Ribonuclease H from Gammaproteobacteria offers a binder a site with mixed chemistry. Its helices expose tryptophan, methionine and valine, which favor being covered, while the asparagines, charged side chains and backbone groups around them need new partners if they lose their water. A binder has to serve both kinds of surface at once.

The target sequence is: MSTLTPRLIFTDGAAPNNQNGCKHGGLGVVVLNDQEEVLETYKARVEPVEGKETTTNVRCEMLAVIKALELAESEDIIHTDNDMIAKGYNEWLKGWKLKGWKNANKKPVANQDLWQRIDKLKQEKPKVVVKWVRGHSGIYGNELADNLATEAAA

The starting design, a helical minibinder of 75 residues, is: SLLEEVAEVLESLIKENGGFAKEKMELLIDAPNPTPKEMKEHLEYALEYAKENNLTLSPETLKKFKELIKEAESQ

Structure prediction before any mutation:
């Protein structure tokens, strides 16, 4: 039986010039203990996938969640300020798998490559929690992750 | 169907605003098998998102949002 308390992991993405697509972005991840002391940070520049000139904010945010899942231990709590990513993780993965990753219009679900990576990690780490947090609202871990993502995107 | 009409009105919002709205609206369009209550919530989310980000919303598209919200409520 583990005696460790859940860690608080915060994630964020940054995509400068998101309206016209972003030539490179960034991701940030912060791991805090239960007293909000920083245990680990990670940042990385995000490049467009092969064959694309740009990436997007949602992809940067999803890649940050993927990295957090890779770092996560049992019962860690991952935070994203993208409510649709949290909803996809918690509520939609099963439905997408059952429908062969097609939406109601029979078109491929957007970013299904990243969703499939997330689904695999969720199956490997079923006790890890992903939840939404309001961005830009003074939440310490979210602000740290935002700064890391922004630094990585510069 | 109601689901198809919801997807169409979300696509109209994307078309009127280019790539900025696309990421958020695609996530809503991609939702698997939403209930009428969830469809209403997605339509309301899209309208609030458009307001918060000063997106273009033609009178015709706004009218369709309102019609679909009312239809979703009735189911």
């Amino acid at each position: 039986m583990s005696t460790l308390t859940p860690r608080l992991i915060f994630t964020d993405g940054a995509a400068p010039n998101n309206q016209n697509g972003c030539k490179h972005g960034g991701l940030g991840v912060v791991v805090l203990n239960d007293q909000e002391e920083v245990l680990e940070t990670y940042k990385a520049r995000v490049e467009p996938v092969e064959g694309k000139e740009t990436t997007t904010n949602v992809r940067c945010e999803m890649l940050a969640v993927i990295k957090a899942l890779e770092l996560a231990e049992s019962e860690d709590i991952i935070h994203t300020d993208n409510d649709m990513i949290a909803k996809g993780y918690n509520e939609w993965l099963k439905g997408w798998k059952l429908k062969g990753w097609k939406n109601a219009n029979k078109k491929p679900v957007a970013n299904q490559d990243l969703w499939q990576r997330i689904d695999k990690l969720k199956q490997e780490k079923p006790k890890v929690v992903v939840k939404w947090v309001r961005g830009h609202s003074g939440i310490y871990g979210n602000e740290l992750a935002d700064n890391l993502a922004t630094e990585a995107a510069a | 169907s109601l689901l198809e009409e919801v997807a169409e009105v979300l696509e109209s919002l994307i078309k009127e605003n280019g790539g900025f709205a696309k990421e958020k609206m695609e996530l809503l369009i991609d939702a698997p098998n939403p209930t009428p209550k969830e469809m209403k919530e997605h339509l309301e989310y899209a309208l609030e998102y458009a307001k918060e980000n000063n997106l273009t919303l033609s009178p015709e598209t706004l009218k369709k949002f309102k019609e679909l919200i009312k239809e979703a409520e009735s189911q």

Nothing here is measured in a lab: structures and outcomes alike are a model's predictions. Each candidate is made from the best design so far, called the reference, and compared with it.

At the start, the binder's second helix lays Leu27 and Leu28 against target Met84, with Glu23 and Asp30 making hydrogen bonds on either side. The following loop meets target Trp92 and Trp96, and the first and third helices add contacts of their own.

For G19H/A31L, the model expects binding to fall. Both swaps are in binder loops, where Gly19 has no steady partner and Ala31 rests against target Trp92. Leucine may be too bulky beside that ring, though losing a flexible glycine could also matter. The candidate cannot be placed reliably, and the starting design remains the reference.

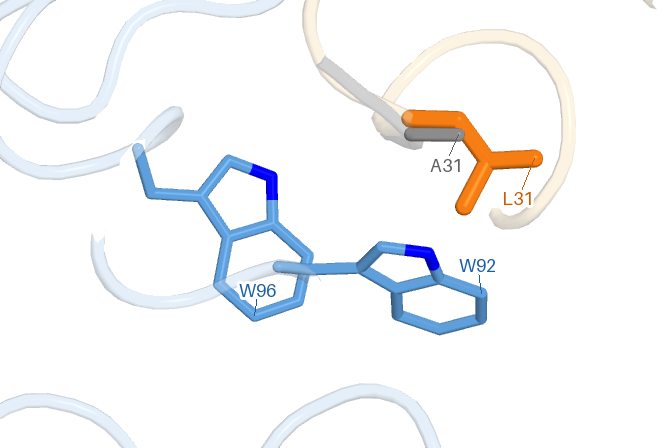
A31L beside target Trp92 and Trp96, with the old side chain in gray, the new one in orange and target residues in blue. Dashes in these pictures mark polar contacts in a single prediction; the text goes by what most predictions agree on, which may be fewer bonds.

The L3V/K24R form is predicted to grip the target far more tightly. In the first helix, Leu3's contact with target Ala104 gives way to a hydrogen bond from Val3's backbone to target Asn105. In the second, Lys24 only grazes target Asn82 and Asp83, whereas Arg24 forms a salt bridge with Asp83. Binder Ala31 gains a backbone hydrogen bond with target Ala104, and binder Pro34 and His42 settle against target Ala104 and Trp92, respectively. These gains seem to outweigh loosened contacts at binder Glu23 and Glu26. Neither swap can be credited alone, and both enter the reference.

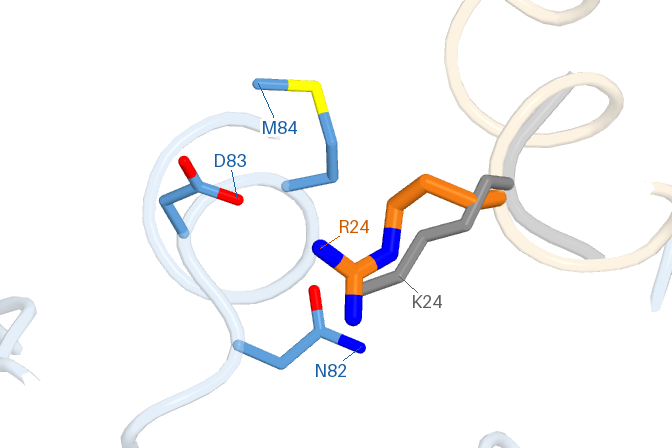
K24R beside target Asn82, Asp83 and Met84.

In predicted binding, E23L/P32L falls far short of the reference. Glu23, in the second helix, touches target Thr56 and hydrogen bonds to the backbone of target Val58, a bond leucine's side chain cannot make. Loop residue Pro32 nestles against target Trp92, Gly95 and Trp96 while its backbone bonds to target Lys99. No dependable arrangement emerges after the swaps, perhaps because separate parts of the interface are disturbed together.

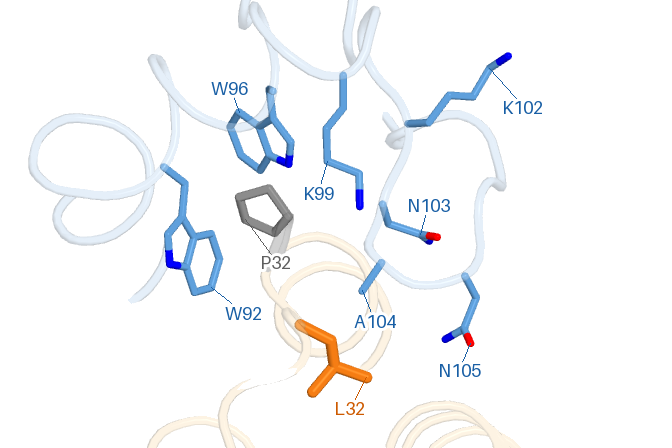
P32L, laid onto the reference's pose, near target Trp92, Trp96 and Lys99.

With E4K/A31R, binding is expected to drop sharply. Glu4, in the first helix, only brushes target Asn105, but Ala31 now lies against target Trp92 and pairs its backbone with that of target Ala104. A long, charged arginine in that space is the likelier problem, although the new complex is too uncertain to confirm it.

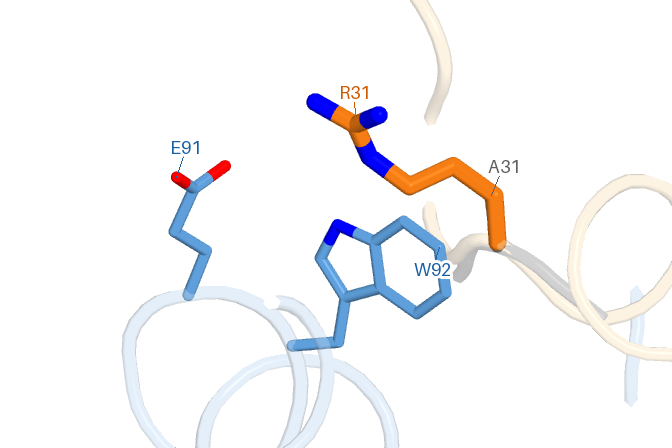
A31R beside target Glu91 and Trp92.

The A31W/P32M form has a much weaker modelled grip. Both loop residues facing target Trp92 stay hydrophobic, yet the model no longer settles on a way to dock the binder. This suggests that greasiness is not enough here, and that the compact shape of alanine followed by proline matters.

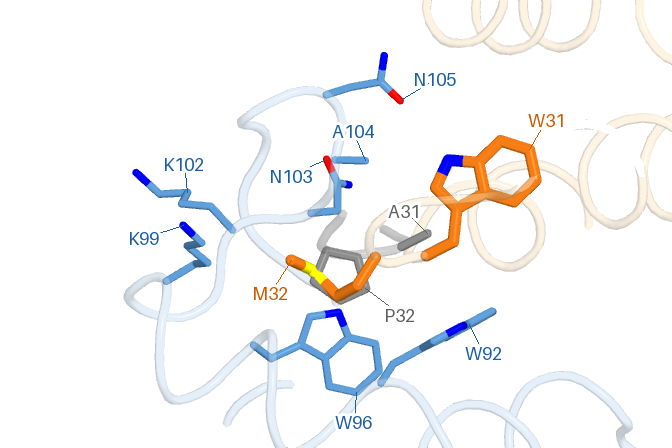
A31W/P32M with target Trp92, Trp96, Lys99 and Ala104.

The E4N/D30V variant's computed binding underperforms the reference by a wide margin. Glu4 is peripheral, but Asp30, at the end of the second helix, hydrogen bonds to target Asn103 and the backbone of target Ala110. It also touches target Val109, and its own backbone bonds to target Trp96. Valine has no side-chain oxygens to offer that polar loop, which may be why no convincing complex forms.

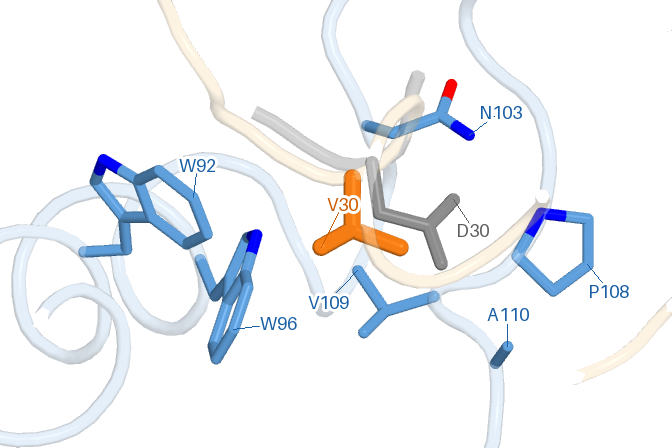
D30V among target Trp96, Asn103, Val109 and Ala110.

For E4T/E23K, the model expects binding to hold about level. Thr4 hydrogen bonds to target Asn105, which Glu4 hardly reaches. Lys23 gives up glutamate's contacts with target Thr56 and Val58 and bonds to target Asn57 instead, while binder Arg24 and Glu26 pick up contacts nearby. Gains and losses may simply cancel, and the reference is unchanged.

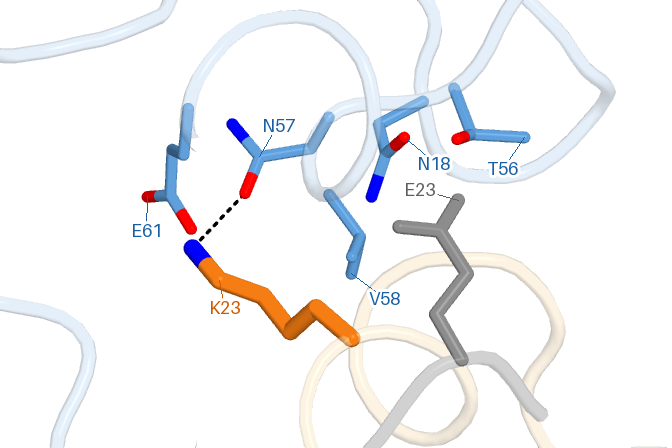
E23K beside target Thr56, Asn57 and Val58.

The L27V/N33Q form is predicted to hold the target less tightly. Val27 keeps the second helix's contact with target Met84 and adds target Trp92, and loop residue Gln33 lies more fully against target Lys99 than Asn33 does. Elsewhere, however, binder Val3 and Pro32 lose their backbone hydrogen bonds, and binder Pro34 leaves target Ala104. The local gains appear to come at the expense of the wider fit.

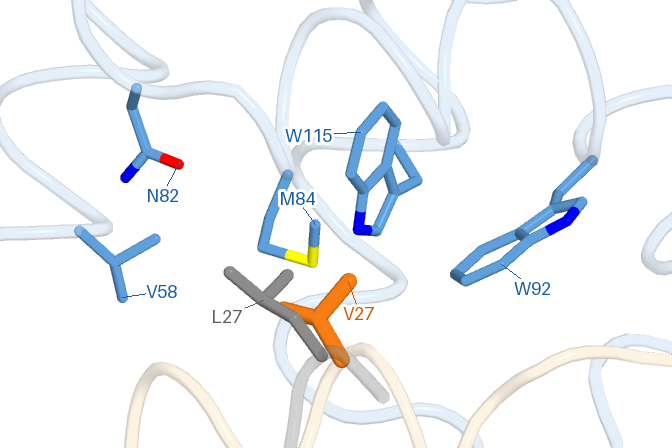
L27V among target Val58, Met84 and Trp92.

Modelled binding for V3N/A31F trails the reference badly, and the binder's position becomes uncertain. Val3 bonds to target Asn105 through its backbone, which asparagine could in principle also do. Suspicion therefore falls more on phenylalanine, another large replacement for Ala31 beside target Trp92, though the pair does not separate the effects.

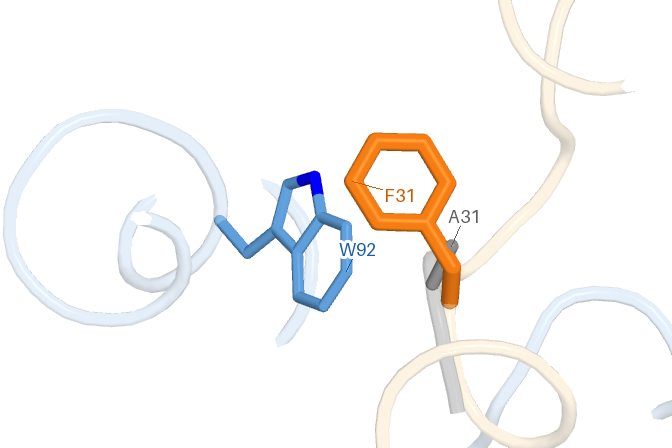
A31F, laid onto the reference's pose, beside target Trp92.

For E23D/E26N, the model expects binding to rise. Both swaps sit in the second helix. The shorter Asp23 stays against target Thr56 and Val58, trading glutamate's bond to the Val58 backbone for hydrogen bonds with target Thr56 and Asn111. Asn26 rests on target Ala110, which Glu26 only skims. Binder Arg24 also moves its salt bridge from target Asp83 to Glu61, and binder Glu41 gains one with target Lys87. Shorter polar side chains plausibly suit the spacing here, and both swaps join the reference.

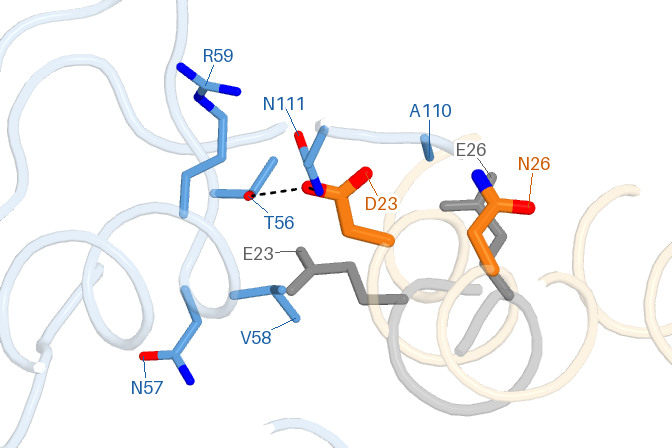
E23D/E26N with target Thr56, Val58, Ala110 and Asn111.

The V3E/E38D form has a looser predicted grip. Glu3 touches target Ala104 but lacks Val3's backbone bond to target Asn105. In the third helix, Asp38 withdraws from the like-charged target Glu91, which ought to help. Yet binder Ala31, Pro32 and Pro34 all lose contacts with target Ala104 or Lys99, and a new bond from binder Asn33 to that lysine apparently does not compensate.

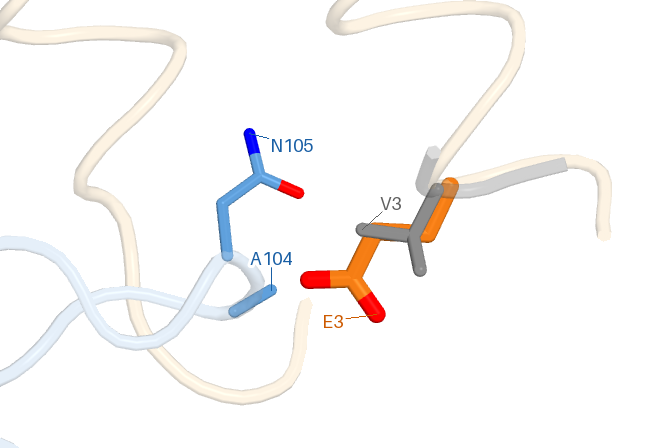
V3E beside target Ala104 and Asn105.

The D30E/N33M variant is computed to bind far less well than the reference, with no trustworthy placement. Loop residue Asn33 has no steady target contact to lose, which points toward Asp30. Glutamate keeps the charge, but its extra carbon may push the carboxylate out of line with target Asn103 and the Ala110 backbone.

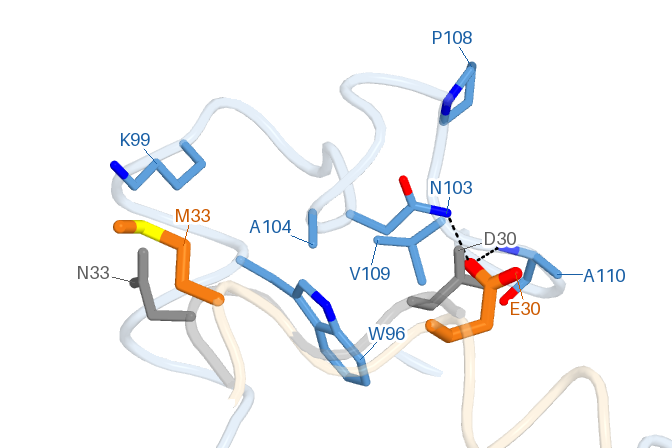
D30E/N33M near target Trp96, Lys99, Asn103 and Ala110.

With E38K/E41D, the model expects a steep fall in binding. On the third helix, Lys38 turns the repulsion from target Glu91 into a salt bridge, while the shorter Asp41 loses the bridge to target Lys87. Binder Ala31 also loses its backbone bond with target Ala104. These changes do not fully explain so large a drop, but they show that pairing opposite charges does not guarantee a better design.

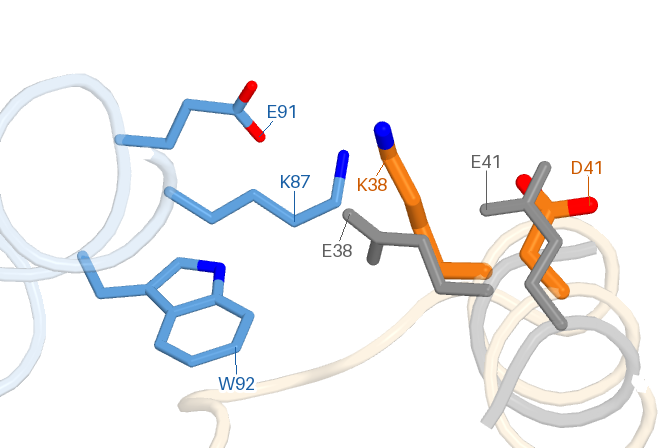
E38K/E41D facing target Lys87, Glu91 and Trp92.

The D23Q/D30S form is predicted to grip much less tightly. It removes the aspartates that tie the second helix to target Thr56 and Asn111 at one end, and to target Asn103 and Ala110 at the other. Glutamine and serine can hydrogen bond, but probably lack the reach or charge these spots favor. Their actual contacts remain unresolved.

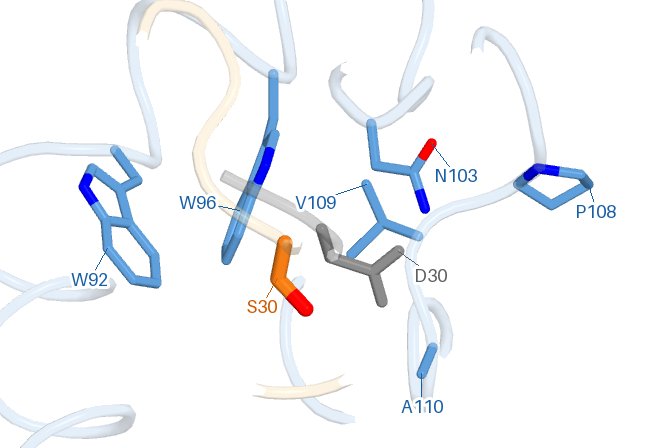
D30S among target Trp96, Asn103, Val109 and Ala110.

In computed binding, R24Y/D30P lags far behind the reference. Tyr24 loses arginine's salt bridge to target Glu61 and finds no steady partner. Pro30 keeps the backbone bond to target Trp96 and leans on target Met84 and Trp92, but abandons target Asn103, Val109 and Ala110. The whole binder shifts, and its new contacts with target Asn105 and Lys99 seem a poor exchange for those it leaves.

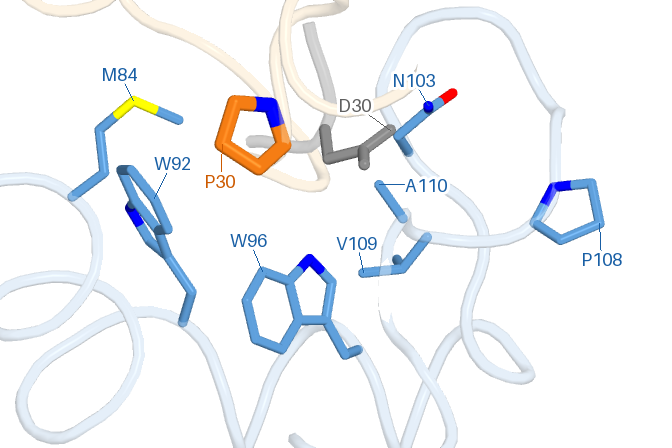
D30P with target Met84, Trp92, Trp96 and Asn103.

For I29Q/P32L, binding is expected to fall a long way, and the model cannot seat the binder with confidence. Ile29, in the second helix, makes only glancing contact with target Asn103. Leucine again displaces the proline ring from target Trp92, Gly95 and Trp96, a likely cause, although glutamine could also unsettle the binder's own packing.

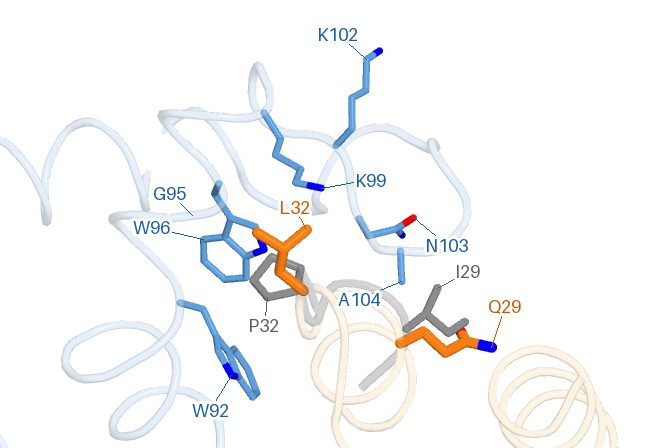
I29Q/P32L near target Trp92, Gly95, Trp96 and Asn103.

The F20H/H42N form holds the target less tightly in the model. Loop residue His20 keeps phenylalanine's contact with target Gln19 and adds a hydrogen bond to its backbone. In the third helix, His42 lies against target Trp92, whereas Asn42 merely grazes target Met84. Losing that ring contact may cost more than the new bond returns.

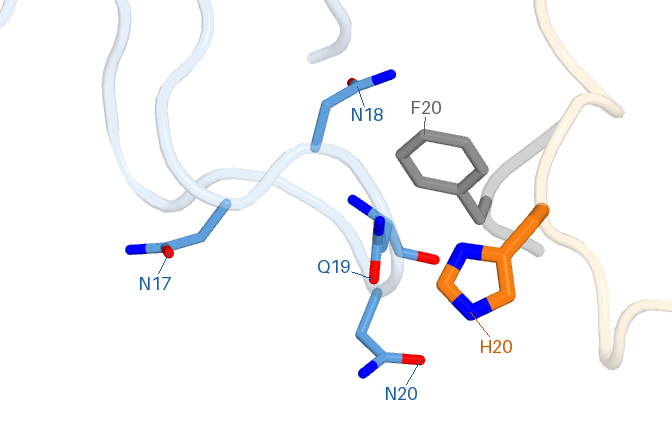
F20H beside target Asn18, Gln19 and Asn20.

The F20K/R24E variant's predicted binding outperforms the reference. Lys20 gives up the contact with target Gln19. Glu24 replaces the salt bridge to target Glu61 with a nearby like charge, but it also lies against target Val58 and hydrogen bonds to target Asn82. That fit may outweigh the repulsion, though the contacts explain the gain only partly and neither swap is tested alone. Both are carried forward.

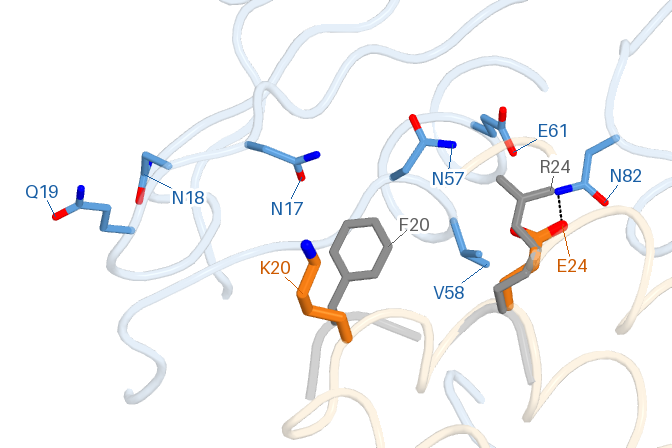
F20K/R24E with target Gln19, Val58, Glu61 and Asn82.

For D23R/D30E, the model expects binding to drop heavily. Arginine puts a long, positive side chain where Asp23 bonds to target Thr56 and Asn111, and glutamate again lengthens the acid facing target Asn103 and Ala110. There is no reliable complex to inspect. Since an earlier candidate tolerates lysine at binder position 23, D30E is the stronger suspect.

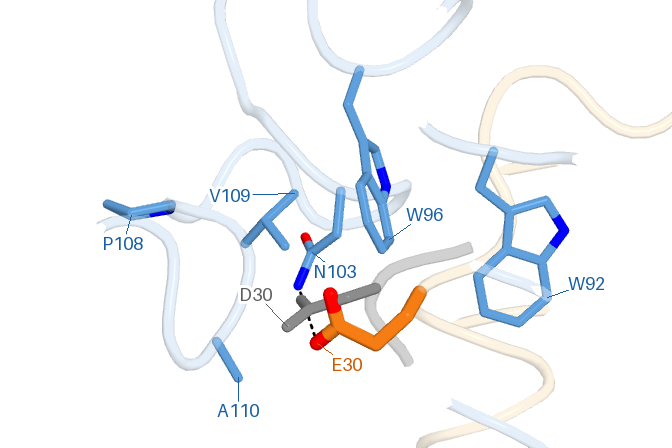
D30E among target Trp96, Asn103, Val109 and Ala110.

The best design of the series carries L3V/F20K/E23D/K24E/E26N relative to the start. It is predicted to bind far better than that design, with a confidently modelled interface. Its sequence is: SLVEEVAEVLESLIKENGGKAKDEMNLLIDAPNPTPKEMKEHLEYALEYAKENNLTLSPETLKKFKELIKEAESQ

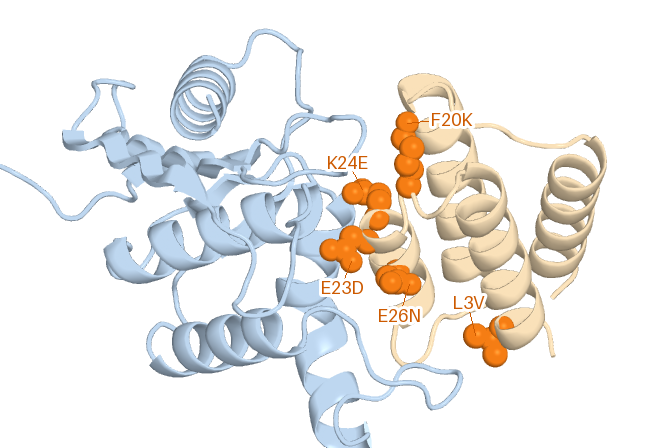
The whole final complex, with the target in pale blue, the binder in pale orange and side chains that differ from the start as orange spheres.

The predictions favor a binder built around Asp30, Ala31 and Pro32: a short acid for target Asn103 and the Ala110 backbone, a small residue beside target Trp92, and a proline against target Trp92, Gly95 and Trp96. Every candidate that alters this stretch fares worse, although each carries a pair of swaps. Around it, the favored binder covers target Met84 with Leu27, Leu28 and Tyr45, sets the His42 ring against target Trp92, and keeps Val3's backbone bonded to target Asn105.

Earlier in the binder's second helix, the predictions favor polar side chains of suitable length: Asp23 for target Thr56 and Asn111, Asn26 for target Ala110, and Glu24, tested together with Lys20, for target Val58 and Asn82. They argue against bulk at binder positions 31 and 32, against even a conservative replacement of Asp30, and against chasing a salt bridge or an extra contact at the cost of the binder loop's backbone bonds to target Lys99 and Ala104.